Engineer: Which surface does this minibinder cover on the LpdD-like chaperone-like domain-containing protein from Mailhella?

Target: MNSFGPFIAGSGNFRVEAFCRMAGEDLIISISGGESPHVGAVALAVPRETGRADNIGLLCAPGHRDDLPAHALAKKICAVLGRTVCLTVGLHVDNAGADDIALLVKNAEEAVATLTRAMQRVSAGISRA

Starting binder: NKKRRRRGIMFELRMQLMSISNQLEFNKGTGEAKKLIKELKEVMEELKKRFSKKELIEAFAAL

Predicted structure:
């Protein structure tokens, strides 16, 4: 069982969590935050070349706007780690304004950044051994 | 492969330490911090149970 997390950012109703499960060398990552957990979007990104990634698929649930952060985050994780990423995103706060959405996205980016940095550091130690 | 499985267990436990450390940063001075410190100790005990002191020093020297 190769799973770990959460990696978190934010607090209260703006807290975001990122969990990761390994599928071989590939990553299955779930990002959820705000007042109610859900899945609003799913993105698949594959490595193209060092530091670059392509999204091959993006699905968004009707009535949700999680597709934009799912697309951006999946590409970034894939580009940084050089691994295929299946990413789910669900970010929700009741009666959210634009600033609320921006804060949730910022916290999601921070949680993901912490997760990816941790993977880079731990993986670097393994590869040197 | 026993060697591959052993590396996977080390990776998972080290990632969990990084997760708990991250959570502590956001929960300083709270009741959750006490729970997180207990979890940290449990992960450290599992690492000590499974791996030699030499293995642990080598793994954590890269951090």
């Amino acid at each position: 069982m190769n799973s770990f997390g959460p990696f978190i950012a934010g607090s209260g109703n703006f807290r975001v969590e990122a969990f990761c499960r390994m599928a071989g060398e590939d990553l299955i990552i779930s990002i959820s935050g705000g007042e109610s957990p859900h899945v609003g979007a799913v993105a698949l990104a594959v490595p193209r070349e060092t530091g670059r990634a392509d999204n091959i698929g993006l699905l968004c649930a009707p009535g949700h706007r999680d597709d934009l952060p799912a697309h951006a985050l999946a590409k970034k994780i894939c580009a940084v780690l050089g691994r295929t990423v299946c990413l789910t995103v669900g970010l929700h706060v009741d009666n959210a304004g634009a600033d609320d959405i921006a804060l949730l996205v910022k916290n999601a980016e921070e949680a993901v950044a912490t997760l990816t940095r941790a993977m880079q550091r731990v993986s670097a130690g393994i590869s040197r051994a | 492969n026993k060697k591959r499985r052993r590396r996977g267990i080390m990776f998972e436990l080290r990632m969990q330490l990084m997760s708990i450390s991250n959570q502590l940063e956001f929960n300083k001075g709270t009741g959750e911090a006490k729970k997180l410190i207990k979890e940290l100790k449990e992960v450290m005990e599992e690492l000590k149970k499974r791996f030699s002191k030499k293995e642990l020093i080598e793994a954590f020297a890269a951090l």

Analyst: A largely hydrophobic patch formed by the target's N-terminal loop and strand and a C-terminal helix. The binder's first helix lies across it, with Phe11 and Met15 against target Phe4, Met119 and Val122, while its third helix ends near target Arg121. All structures and binding effects here come from computation, not measurement.

Engineer: Do serine in place of Met15, methionine in place of Phe26 and phenylalanine in place of Leu63 reduce the binder's affinity?

Analyst: Yes, predicted affinity falls sharply, and the variant has no reliable placement. Met15 normally sits among target Phe4, Phe7, Ala118, Met119 and Val122. Small, polar serine would probably leave that space unfilled, though the other edits may contribute.

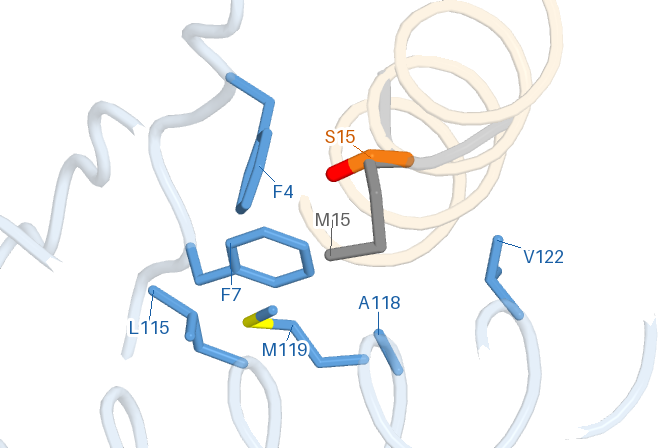
Serine in place of Met15, overlaid on the earlier pose near target Phe4, Phe7 and Met119, with old side chains gray, new ones orange and target residues blue. Dashes in these pictures mark polar contacts in a single prediction; the discussion ignores those that don't recur across predictions.

Engineer: If we put phenylalanine in place of Met15, proline in place of Asn22, lysine in place of Gln23 and valine in place of Ala62, do we lose affinity?

Analyst: Yes, the predicted loss is large, with no dependable pose. Proline could disrupt the first helix and cannot reproduce Asn22's hydrogen bond to the backbone of target Ile8. A rigid ring may also fit poorly where Met15 can flex.

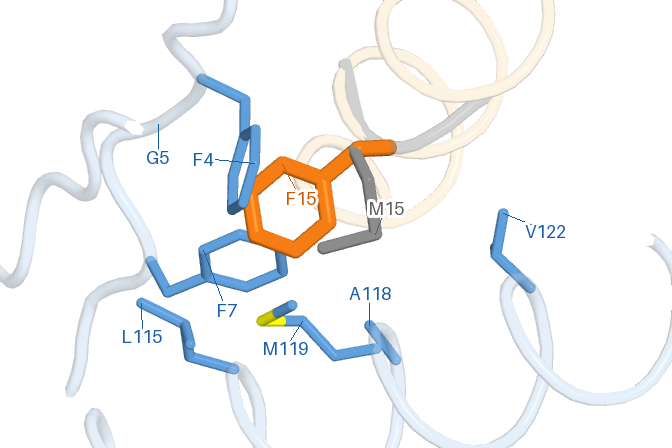
Phenylalanine in place of Met15, overlaid on the earlier pose near target Phe4, Phe7 and Met119.

Engineer: My colleague thinks lysine in place of Arg7, isoleucine in place of Phe11 and glutamine in place of Asn22 weaken binding. Is that true?

Analyst: No, predicted binding is comparable. Lys7 leans more on target Ile126, Ile11 trades target Phe4 for target Met22, and Gln22 keeps the backbone hydrogen bond. Binder Ser19 loses its bond to target Pro6. The starting design remains the running best.

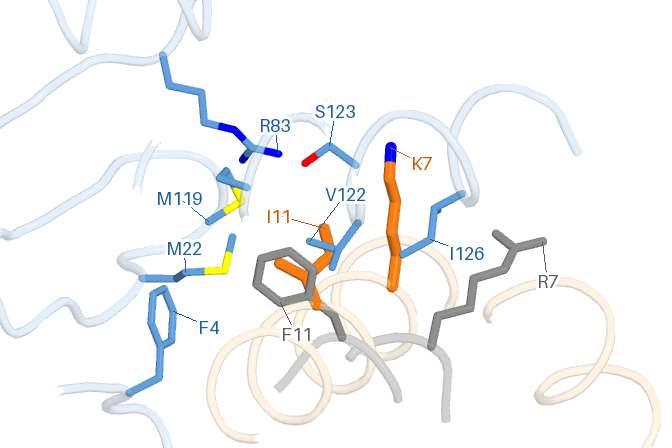
Isoleucine in place of Phe11 and lysine in place of Arg7, near target Phe4, Met22 and Ile126.

Engineer: Are glutamine in place of Glu12, leucine in place of Gln23 and phenylalanine in place of Leu63 bad news for binding?

Analyst: Yes, predicted binding suffers. Gln12 gains a hydrogen bond to target Ser3's backbone, and Leu23 still touches target Pro6 and Ile8. But the binder's last residue loses its backbone bond and most of its contact with target Arg121, while binder Gln16 loses its bond to target Gly5. Those losses may outweigh the gain.

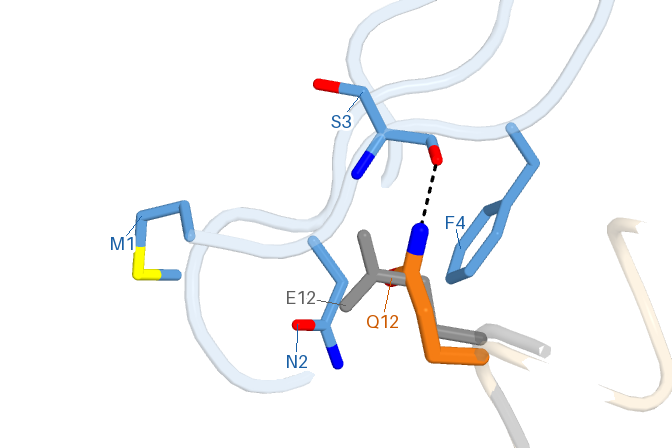
Glutamine in place of Glu12, near target Asn2, Ser3 and Phe4.

Engineer: Do arginine in place of Gln16, asparagine in place of Gln23 and proline in place of Ala62 reduce affinity?

Analyst: Yes, the predicted drop is steep, and the binding position is uncertain. Shorter Asn23 may fall short of target Pro6 and Ile8, and proline may distort the third helix's end. Neither explanation is isolated.

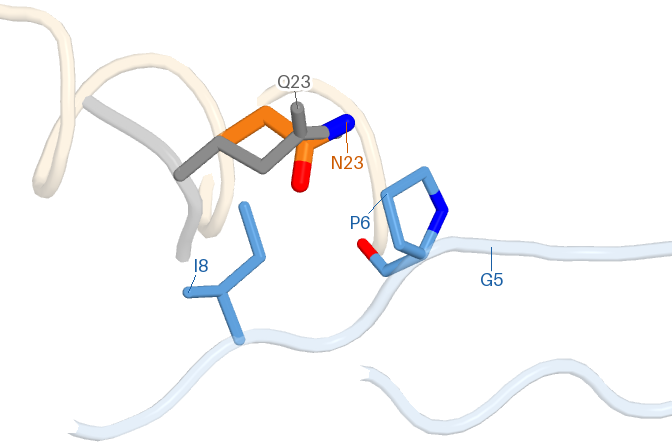
Asparagine in place of Gln23, near target Gly5, Pro6 and Ile8.

Engineer: With phenylalanine in place of Gln23, glutamine in place of Phe26 and alanine in place of Leu63, do we lose affinity?

Analyst: Yes, predicted affinity falls a long way, and no trustworthy pose emerges. Phe26 covers target Ile8 and Ala9, and Leu63 rests against target Arg121. Replacing them plausibly strips hydrophobic contact from both ends of the interface.

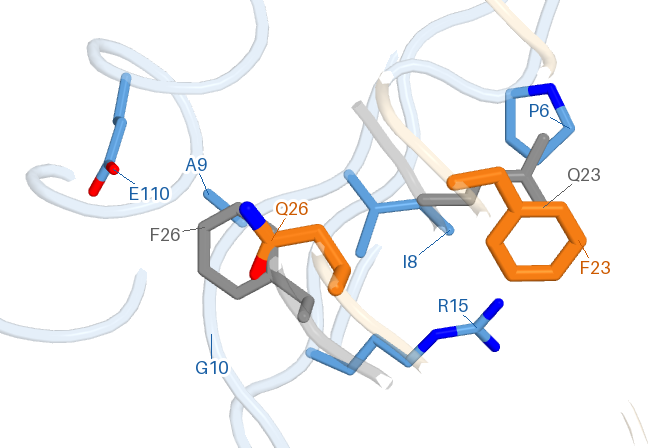
Phenylalanine in place of Gln23 and glutamine in place of Phe26, near target Pro6, Ile8 and Ala9.

Engineer: Is my colleague right that tryptophan in place of Glu12, tyrosine in place of Met18 and tryptophan in place of Asn22 bind more poorly than the running best?

Analyst: Yes, far more poorly in the prediction, which leaves the pose unresolved. Met18 and Asn22 both lie against target Phe7, so large rings may crowd that site.

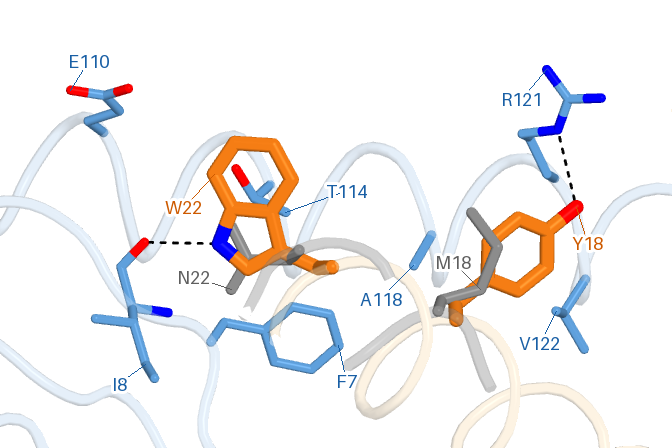
Tryptophan in place of Asn22 and tyrosine in place of Met18, near target Phe7, Thr114 and Ala118.

Engineer: Are tryptophan in place of Phe11, tyrosine in place of Ser19 and methionine in place of Asn27 bad news?

Analyst: Yes, predicted binding suffers badly, without a credible placement. Phe11 is already surrounded by hydrophobic target residues, and Ser19 sits close against target Gly5 and Phe7. Extra bulk at either position could push the helix away.

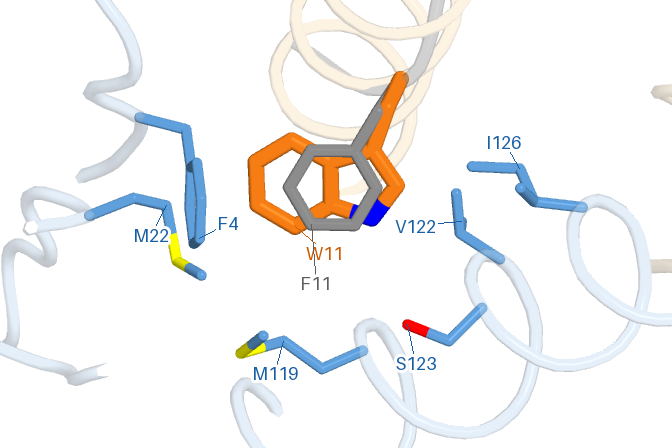
Tryptophan in place of Phe11, overlaid on the earlier pose near target Phe4, Met119 and Val122.

Engineer: Do glutamine in place of Glu12, arginine in place of Ser19 and valine in place of Ala62 reduce affinity?

Analyst: Yes, the predicted reduction is large, and the pose is unreliable. Gln12 appeared earlier in a variant that still docked, so I suspect long, charged Arg19 in serine's tight space, though Val62 may matter too.

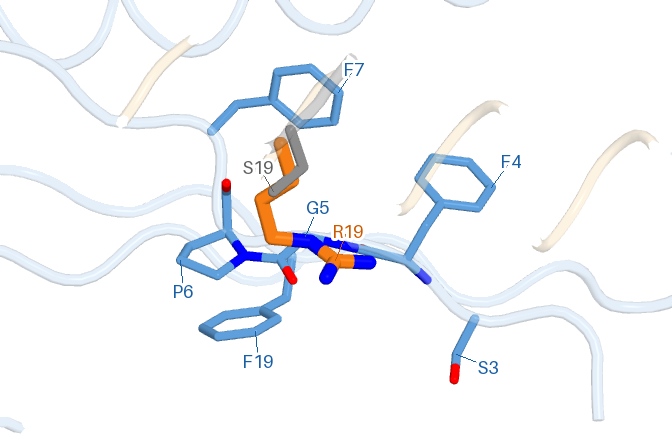
Arginine in place of Ser19, overlaid on the earlier pose near target Gly5, Pro6 and Phe7.

Engineer: If we put methionine in place of Gln16, threonine in place of Ser19 and tyrosine in place of Asn22, do we lose affinity?

Analyst: Yes, predicted affinity drops heavily, with no clear binding position. All the original residues hydrogen-bond to the target's backbone, at Gly5, Pro6 and Ile8 respectively. Disturbing them together may unseat the helix.

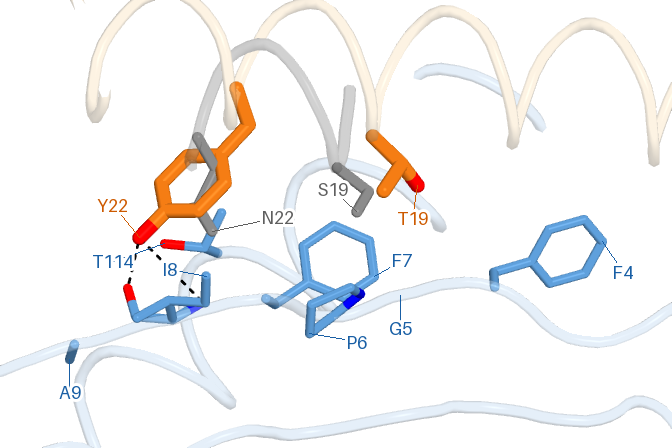
Tyrosine in place of Asn22 and threonine in place of Ser19, near target Pro6, Phe7 and Ile8.

Engineer: My colleague expects weaker binding from alanine in place of Arg7, leucine in place of Glu12, tyrosine in place of Arg14 and asparagine in place of Gln23. Is that so?

Analyst: Yes, it is predicted to be much weaker, with no convincing pose. Tyrosine may fit badly where Arg14 meets target Val122, and Asn23 again shortens a contacting side chain. The cause remains open.

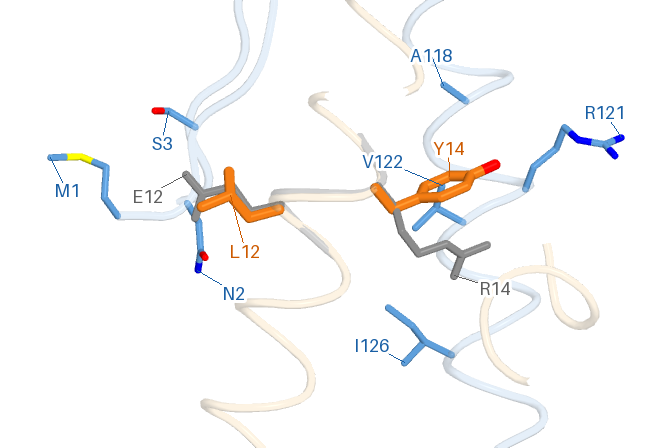
Tyrosine in place of Arg14 and leucine in place of Glu12, overlaid on the earlier pose near target Asn2 and Val122.

Engineer: Are methionine in place of Arg14, arginine in place of Gln16 and methionine in place of Phe26 bad news?

Analyst: No, good news: predicted binding rises greatly, making this the running best. Met14 keeps target Val122 and adds Ile126, suggesting that a flexible, uncharged chain suits this hydrophobic stretch. Met26 preserves contact with target Ile8 and Ala9. Elsewhere, binder Met10, Glu58 and Ala62 gain contacts around the target helix's end. The gain comes despite positions 16 and 19 losing their hydrogen bonds, and no single edit can claim it.

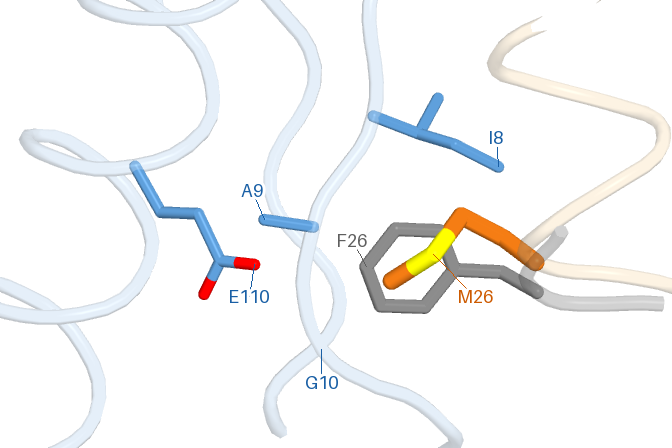
Methionine in place of Phe26, near target Ile8, Ala9 and Gly10.

Engineer: From there, do isoleucine in place of Met26, arginine in place of Glu58 and aspartate in place of Ala62 reduce affinity?

Analyst: No, predicted affinity stays about level. In the third helix, Asp62 forms a salt bridge with target Arg128, and Arg58 bonds to that residue through a backbone hydrogen bond. However, Ile26 loses target Ala9 and binder Leu63 loses target Val122, perhaps cancelling the gains. We keep the running best.

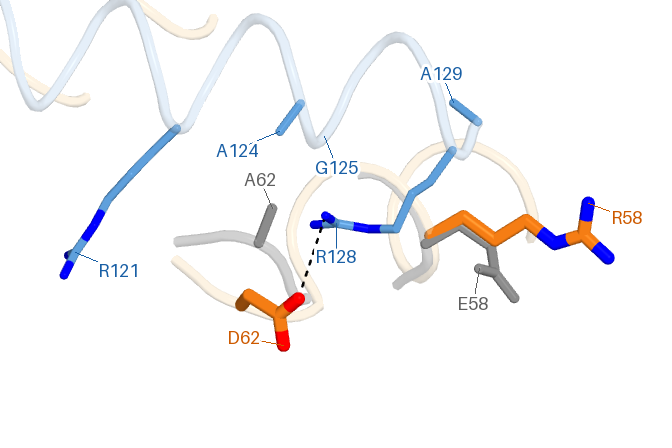
Arginine in place of Glu58 and aspartate in place of Ala62, near target Arg128 and Ala129.

Engineer: With tyrosine in place of Met10, aspartate in place of Glu12 and glutamine in place of Asn22, do we lose affinity?

Analyst: Yes, predicted affinity falls sharply. Tyr10 retains target Ile126, and Asp12 adds a hydrogen bond to target Asn2. But binder Gln22 and Met18 lose target Phe7, and binder Met14 loses Ile126. That packing seems to matter more than the added bond.

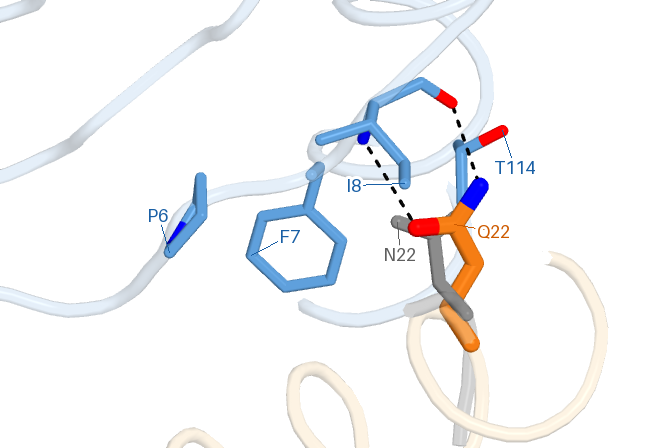
Glutamine in place of Asn22, near target Phe7, Ile8 and Thr114.

Engineer: Is my colleague right that lysine in place of Glu12, alanine in place of Ser19, aspartate in place of Glu58 and histidine in place of Ala59 weaken binding?

Analyst: Yes, greatly, by prediction. Lys12 moves from target Asn2 to Phe4, Ala19 keeps serine's contacts, and His59 reaches target Ile126 and Ala129. Yet the pose shifts, Asp58 has no lasting contact, and binder Met14 again loses Ile126. The larger histidine may be displacing the binder.

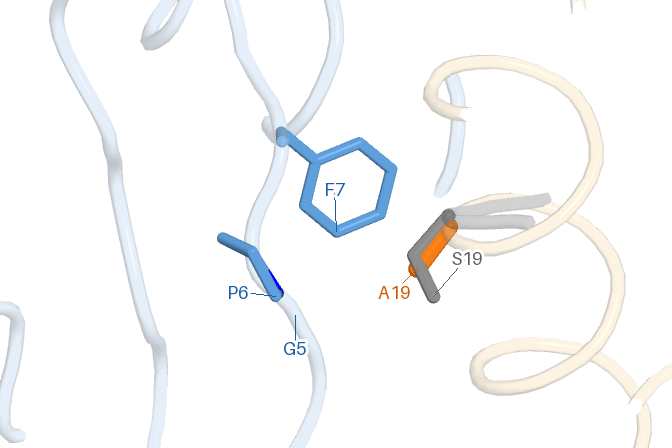
Alanine in place of Ser19, near target Gly5, Pro6 and Phe7.

Engineer: Are lysine in place of Arg7, leucine in place of Glu12, glutamine in place of Asn22 and arginine in place of Leu40 bad news?

Analyst: No, the predicted effect is neutral. Leu12 spreads over target Met1, Asn2 and Phe4, and Gln22 keeps its hydrogen bond and target Phe7, but binder Met26 loses target Ala9. Arg40, in the second helix, stays off the target. The running best stands.

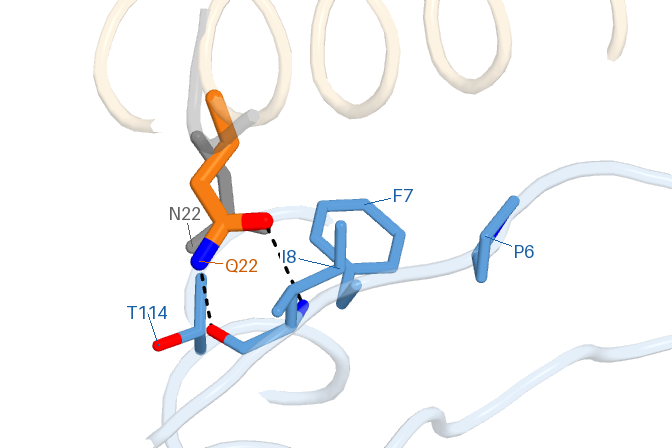
Glutamine in place of Asn22, near target Phe7, Ile8 and Thr114.

Engineer: Do lysine in place of Arg7, phenylalanine in place of Gly8 and leucine in place of Glu12 reduce affinity?

Analyst: No, they raise predicted affinity, giving a new running best. Phe8 reaches target Met22, a hydrophobic contact glycine cannot offer. Lys7 and Leu12 retain target Ile126 and Asn2, and binder Arg16 gains target Met1 and Phe4. Phe8 is a plausible contributor, but this variant also differs from the previous one in keeping Asn22 and Leu40.

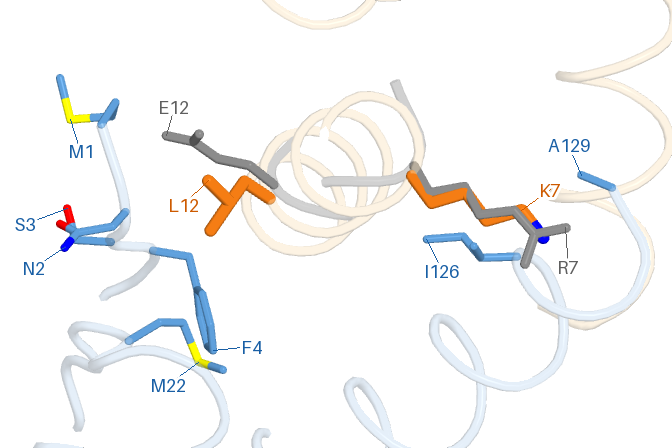
Leucine in place of Glu12 and lysine in place of Arg7, near target Asn2, Met22 and Ile126.

Engineer: If we add tryptophan in place of Leu17, glutamate in place of Ser21, arginine in place of Leu40 and threonine in place of Glu58, do we lose affinity?

Analyst: No, we gain predicted affinity, and these edits are kept. Thr58 touches target Arg128 as well as Ala129, although binder Ala62 loses target Ala124. The other edited residues make no sustained target contact, so the contacts explain this gain only partly.

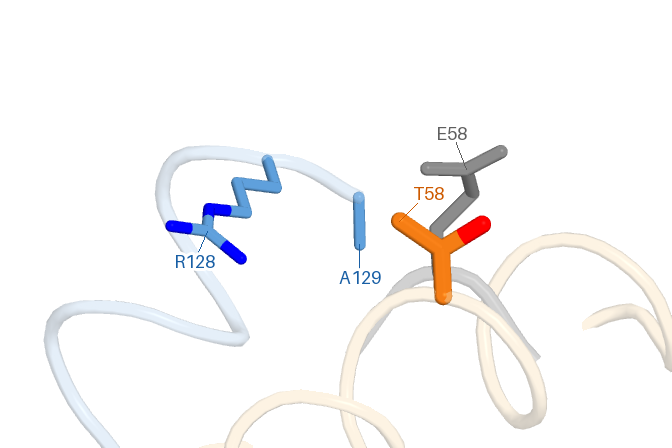
Threonine in place of Glu58, near target Arg128 and Ala129.

Engineer: Which design is best overall?

Analyst: That last variant, with a confidently modelled interface and far better predicted binding than the start: NKKRRRKFIMFLLMMRWMSIENQLEMNKGTGEAKKLIKERKEVMEELKKRFSKKELITAFAAL

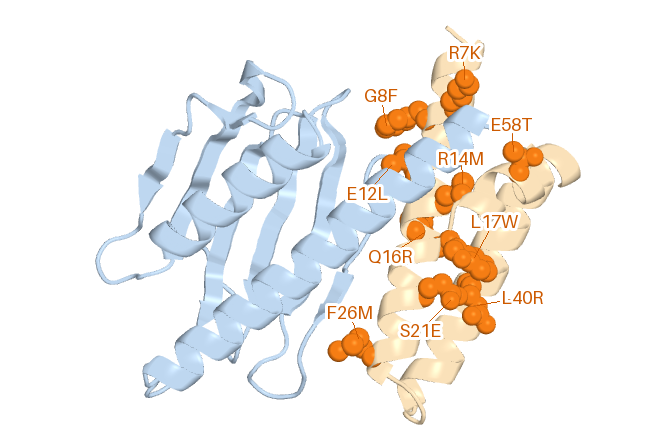
The whole final complex, with the target pale blue, the binder pale orange and side chains that differ from the start as orange spheres.

Engineer: What does this target want from a binder?

Analyst: The predictions favor a hydrophobic helix face, with binder Phe11, Met15 and Met18 covering target Phe4, Phe7, Ala118, Met119 and Val122. Flexible Met10 and Met14 extend it to target Ile126, and Phe8 to target Met22. Along the target's N-terminal loop and strand, they favor small Ser19, an amide at binder position 22 for target Ile8's backbone, Gln23 and Met26. Binder Thr58, small Ala59 and Leu63 cover the target's C-terminal end.

They disfavor variants with bulky residues at binder positions 18, 19 or 22, replacements for Met15, or prolines in the helices, although those edits always came with others. Added hydrogen bonds or a salt bridge bring no predicted benefit in variants that also lose hydrophobic contact.